# Substitutions in an antibody against a TGS domain-containing protein

The binder covers a patch of a TGS domain-containing protein where a lysine-rich loop runs beside short strands bearing aromatic and basic side chains. It is an antibody Fv, the paired heavy and light variable domains. All structures and effects described here are computed, and none comes from a binding experiment.

Target sequence: MRQSIFHFLDIIRTYSKVPGKKPEFNNPFALKKGTTVSEMARAVHKDFVEKFKYARVWRKDSLYQGQSVNRDFVLEDGDVVELHI

Starting design: VH: QVQLVQSGAEVKETGESLNISCKVSGNSFTVNYISWVRQMPGNGLEWMGRIDIRDSDTNYRPSFQGHVTISADKSTSTAYLQWRSLKASDTAMYYCAREFTWFLKSNVLFDTLDIWGQGTMVTVSS VL: EIVMTQSPLTLPVTPGAPASISCRSSQSLLHSNGETYLDWYLQKPGQSPQLLIYLASNRFSGVPDRFSGSGSGTDFTLKISRVEAEDVGVYYCMQDLEPFDFGQGTRLEIK

Binder residues carry H: for the heavy chain or L: for the light chain, and target residues have no prefix. Numbering runs sequentially along each chain, not by an antibody scheme. Each mutant is built on the best design so far and compared with it.

## H:R50 to L and L:L97 to E

What happens with R to L at position H:50 and L to E at position L:97?

The mutant ranks worse and is dropped. Originally, H:R50 in CDR-H2 only grazes G20, and L:L97 in CDR-L3 only grazes K22. The mutant cannot be placed reliably on the target, so the cause is unclear.

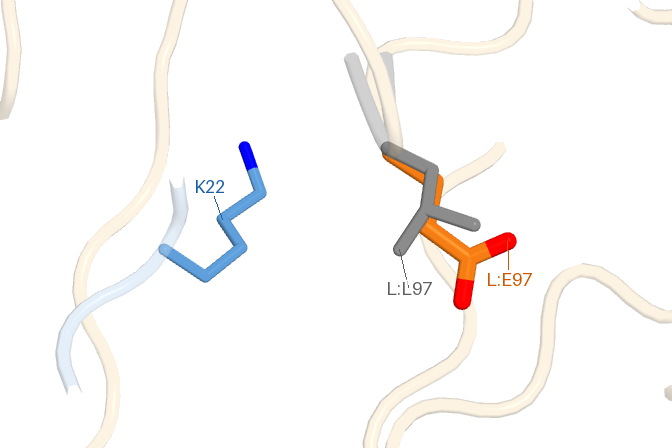
L to E at position L:97 near K22, with the old side chain gray, the new one orange and target residues blue. Here and below, any dashes link polar atoms that lie close in one sampled model; the discussion ignores those that don't recur across predictions.

## H:D57 to Y and L:Y37 to Q

How do D to Y at position H:57 and Y to Q at position L:37 fare?

Predicted binding is weaker, and the starting design stays. H:D57 has no consistent target contact, whereas L:Y37 in CDR-L1 rests against K22. Losing a ring beside that lysine's long hydrocarbon stem may matter, but the mutant gives no dependable model to check.

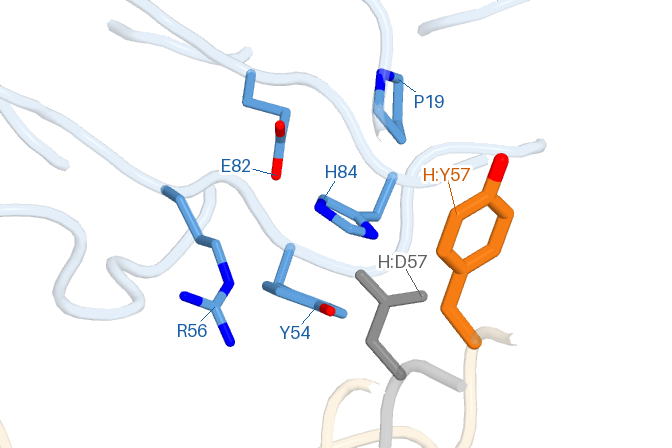
D to Y at position H:57, with P19, Y54, R56, E82 and H84.

## H:F103 to D and H:L109 to I

What comes of F to D at position H:103 and L to I at position H:109, both in CDR-H3?

Predicted binding is about the same, so neither is kept. H:F103 lies against F25, W58, R59, K60 and V80, while aspartate merely brushes R59, K60 and Q65. H:I109 keeps the leucine's contacts with P23 and W58 but trades K17 for V80. Hydrogen bonds to K60 disappear and one to E24 forms. Attraction between the aspartate and its basic surroundings may offset the lost packing.

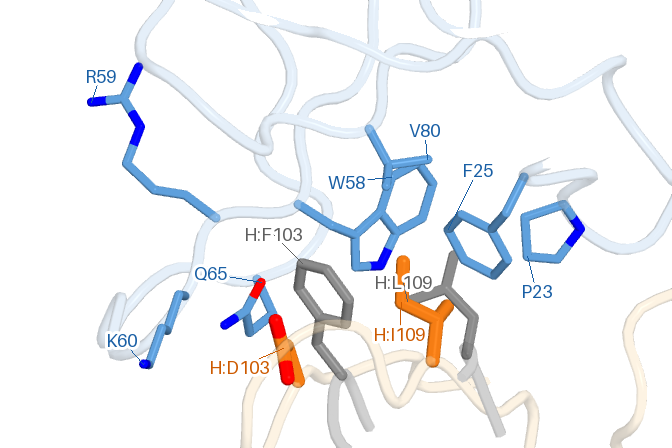
F to D at position H:103 and L to I at position H:109, with P23, F25, W58, R59, K60 and V80.

## H:F103 to L and H:L109 to W

What about F to L at position H:103 with L to W at position H:109?

This mutant outperforms in silico and becomes the best design so far. H:L103 retains most of the phenylalanine's packing and adds a backbone hydrogen bond to Q65. H:W109 keeps K17, P23 and W58 and also reaches K22, F25 and V80, suggesting that its broad ring fills this largely nonpolar surface better. H:Y33 and H:R50 now engage G20, although hydrogen bonds to K60 are lost.

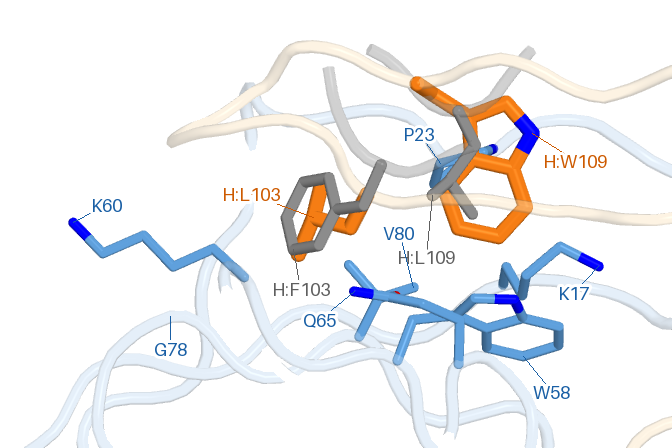
F to L at position H:103 and L to W at position H:109, with K17, P23, W58, K60, Q65 and V80.

## L:Y37 to W and L:L97 to Q

How does the design respond to Y to W at position L:37 and L to Q at position L:97?

The pair is predicted to diminish binding and is set aside. The tryptophan leans on K22 as the tyrosine does, and position L:97 stays marginal. Elsewhere, H:R54 loses Y54 and H:L103 loses F25. The local contacts do not explain the decline.

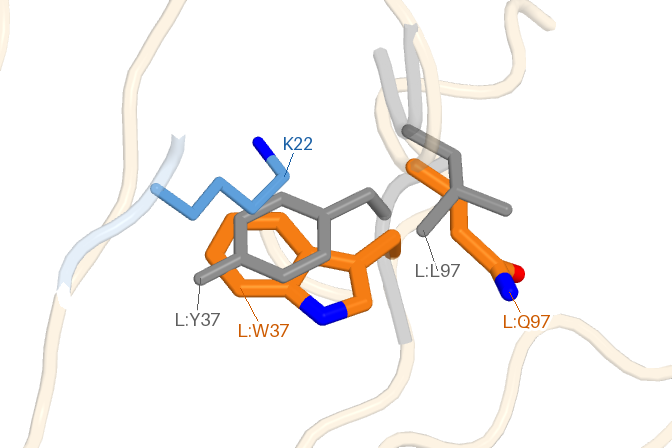
Y to W at position L:37 and L to Q at position L:97, beside K22.

## L:H31 to Y and L:D96 to N

What follows from H to Y at position L:31 and D to N at position L:96?

They are predicted to strengthen binding, and both carry forward. L:Y31 in CDR-L1 preserves the histidine's packing against K22 and adds hydrogen bonds to the backbone of K22 and P23, plausibly through its longer reach. L:N96 in CDR-L3 gives up a salt bridge to K22 but keeps its backbone hydrogen bond there. H:D55 also gains a salt bridge to R56, so the credit cannot be assigned to one change.

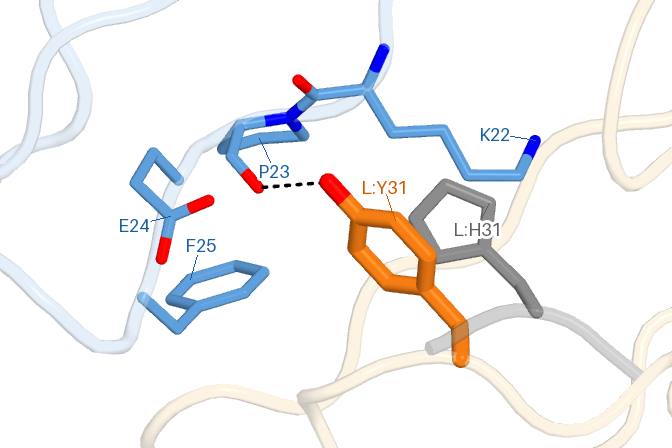
H to Y at position L:31, with K22, P23, E24 and F25.

## H:W109 to L and L:N96 to D

What is the effect of W to L at position H:109 and N to D at position L:96?

The mutant ranks far worse, so H:W109 and L:N96 stay. Leucine still meets K17, P23 and W58 but not F25 or V80, while position L:96 keeps its backbone bond to K22. H:Y33 also loses its packing on G20, and L:Y31 its bond to K22. The reduced nonpolar coverage is a likely contributor, though it is not tested alone.

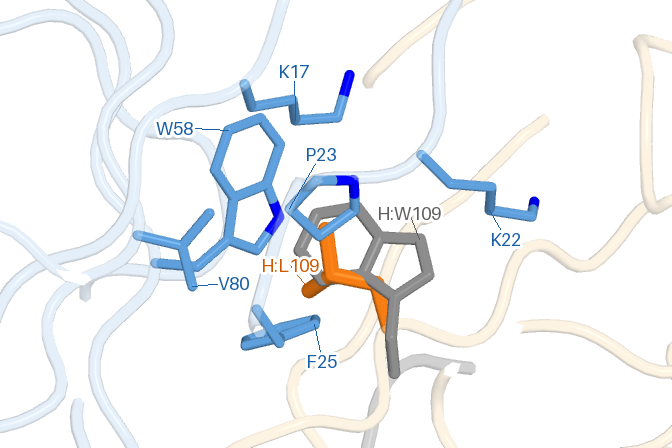
W to L at position H:109, with K17, K22, P23, F25, W58 and V80.

## H:D111 to R and L:Y31 to N

Where do D to R at position H:111 and Y to N at position L:31 leave the design?

Predicted binding is much weaker, and both are discarded. H:D111 in CDR-H3 forms a salt bridge with K22, and L:Y31 grips the same loop. Arginine probably repels the lysine, and asparagine lacks the tyrosine's ring and reach, but the mutant's placement is too uncertain to confirm either idea.

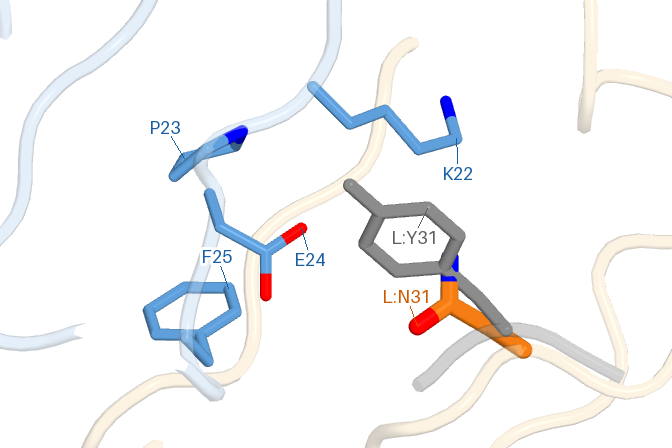
Y to N at position L:31, laid onto the earlier design's pose, with K22, P23, E24 and F25.

## H:N32 to G and H:W109 to R

What do N to G at position H:32 and W to R at position H:109 do?

The mutant underperforms badly in silico and is not kept. H:N32 in CDR-H1 only skims W58, while H:W109 covers K17, P23, F25, W58 and V80. No trustworthy complex emerges. A positive charge on a nonpolar patch bordered by lysines is a plausible problem, although glycine could also loosen CDR-H1.

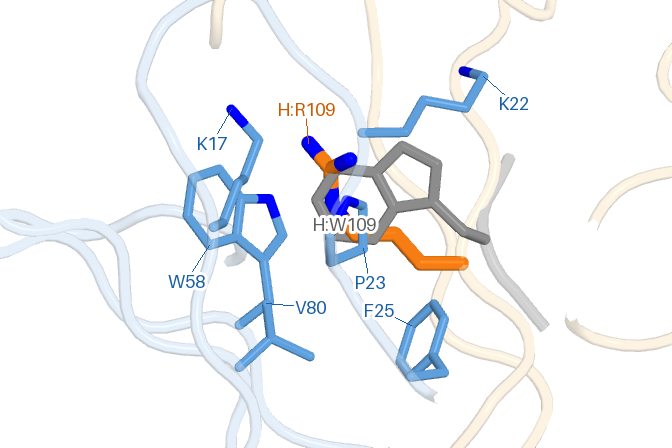
W to R at position H:109, with K17, K22, P23, F25, W58 and V80.

## H:R54 to F and H:D111 to N

How do R to F at position H:54 and D to N at position H:111 compare?

They are predicted to weaken binding and are left behind. H:R54 in CDR-H2 lies against R56 despite their like charges and bonds to the G66 backbone, whereas phenylalanine hardly reaches Y54 or R56. H:N111 reduces the K22 salt bridge to a hydrogen bond, and H:D55 loses its bridge to R56. These losses may outweigh any relief from repulsion.

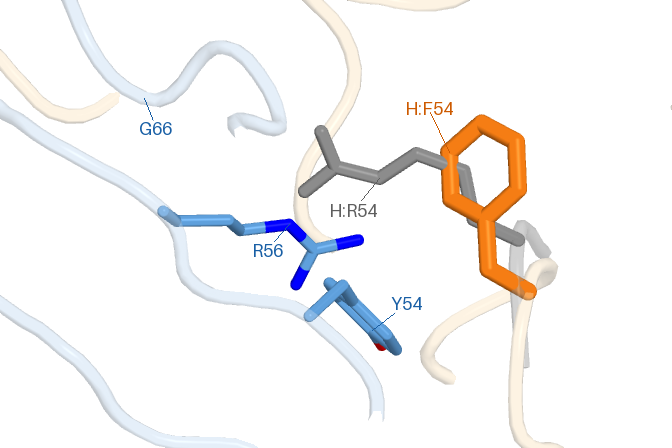
R to F at position H:54, with Y54, R56 and G66.

## H:Y33 to T and H:D52 to F

What results from Y to T at position H:33 and D to F at position H:52?

The mutant ranks worse, and the best design so far stands. H:Y33 in CDR-H1 rests on G20 and bonds to its backbone, and H:D52 in CDR-H2 forms a salt bridge with R56. Their replacements make only glancing contact, probably because threonine is too short and phenylalanine offers no opposite charge.

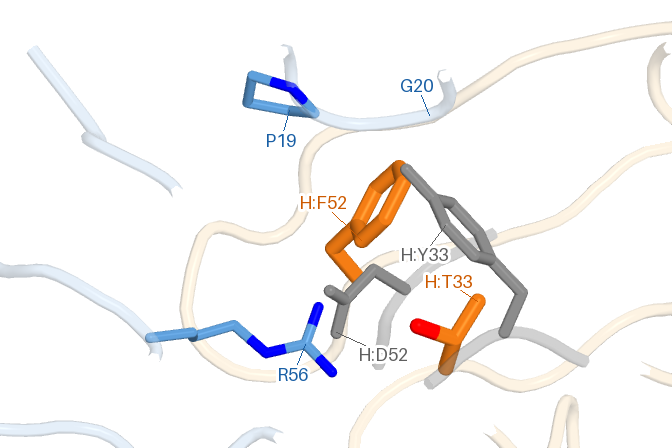
Y to T at position H:33 and D to F at position H:52, with P19, G20 and R56.

## H:F29 to L and H:D57 to H

What happens with F to L at position H:29 and D to H at position H:57?

The ranking is essentially unchanged, and neither is adopted. Leucine gives up the contact that H:F29 in CDR-H1 makes with Q67, and either residue at H:57 just brushes P19. Both positions appear peripheral.

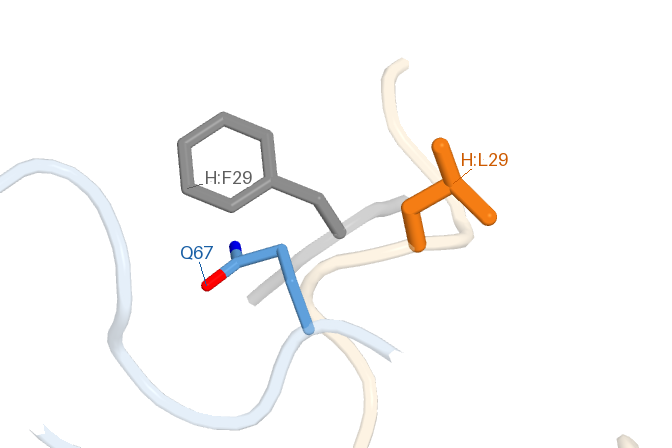
F to L at position H:29, near Q67.

## H:R54 to Y and H:W102 to R

How do R to Y at position H:54 and W to R at position H:102 fare?

They are predicted to boost binding, giving a new best design so far. H:Y54 settles against the target's Y54, giving up the G66 bond but removing a positive charge beside R56. H:R102 in CDR-H3 lies against Q65, as the tryptophan does. H:N32 now bonds to R56 and H:T101 to W58, while the H:D55 salt bridge goes. Ring packing and reduced repulsion may help, but the earlier phenylalanine mutant cautions against assuming that any ring will do.

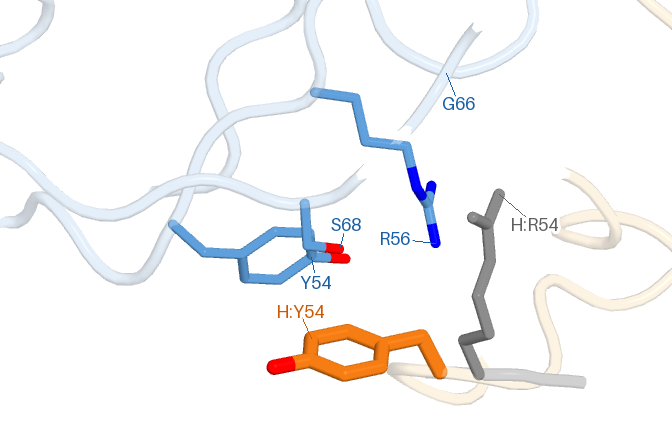
R to Y at position H:54, with Y54, R56, G66 and S68.

## H:Y54 to L and H:L103 to R

What comes of Y to L at position H:54 and L to R at position H:103?

Predicted binding is far weaker, so both are rejected. H:L54 largely loses touch with Y54. H:R103 bonds to the backbone of W58 and G78 and still meets W58, but abandons the leucine's packing against F25, R59, K60 and V80. Since aspartate is tolerated here in an earlier mutant, positive charge near R59 and K60 may be the greater difficulty.

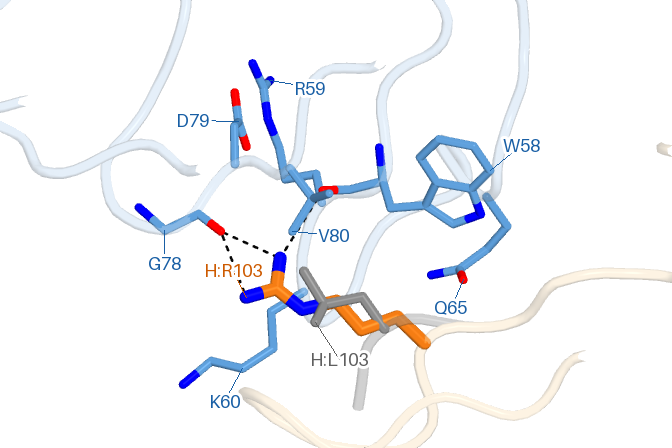
L to R at position H:103, with W58, R59, K60, Q65, G78 and V80.

## H:F29 to S and H:N32 to P

What about F to S at position H:29 and N to P at position H:32?

The mutant performs about equally in silico and is not carried forward. Position H:29 grazes Q67 either way. Proline loses the hydrogen bond and packing of H:N32 against R56, suggesting that these contacts are dispensable.

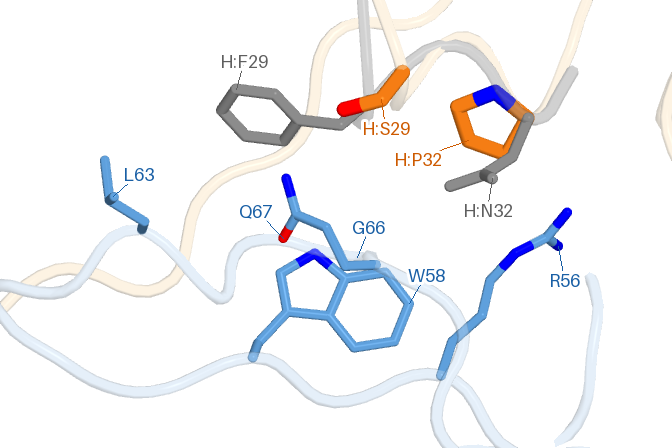
F to S at position H:29 and N to P at position H:32, with R56, W58, G66 and Q67.

## The final design

The overall best carries H:Y54, H:R102, H:L103, H:W109, L:Y31 and L:N96. It ranks far better than the starting design, and its predicted interface is moderately confident.

Final sequence: VH: QVQLVQSGAEVKETGESLNISCKVSGNSFTVNYISWVRQMPGNGLEWMGRIDIYDSDTNYRPSFQGHVTISADKSTSTAYLQWRSLKASDTAMYYCAREFTRLLKSNVWFDTLDIWGQGTMVTVSS VL: EIVMTQSPLTLPVTPGAPASISCRSSQSLLYSNGETYLDWYLQKPGQSPQLLIYLASNRFSGVPDRFSGSGSGTDFTLKISRVEAEDVGVYYCMQNLEPFDFGQGTRLEIK

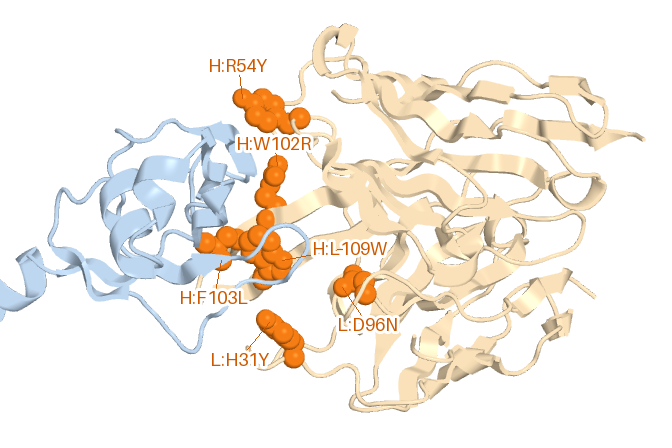
The final complex, with the target pale blue, the binder pale orange and side chains that differ from the start as orange spheres.

## What does this target want from a binder?

Because substitutions come in pairs, single-position preferences are inferences. The predictions favor nonpolar coverage of P23, F25, W58 and V80, with a large aromatic ring at H:109 and leucine at H:103. Around K22, they favor an acid at H:111, tyrosines at L:31 and L:37, and asparagine at L:96. They also favor tyrosine at H:33 against G20, an acid at H:52 facing R56, and tyrosine at H:54 against Y54.

The predictions argue against shrinking H:109, stripping those tyrosines or acids, and placing arginine at H:103, H:109 or H:111, close to the target's basic residues. Arginine is accommodated at H:102, beside neutral Q65, and H:29 appears to have room for variation.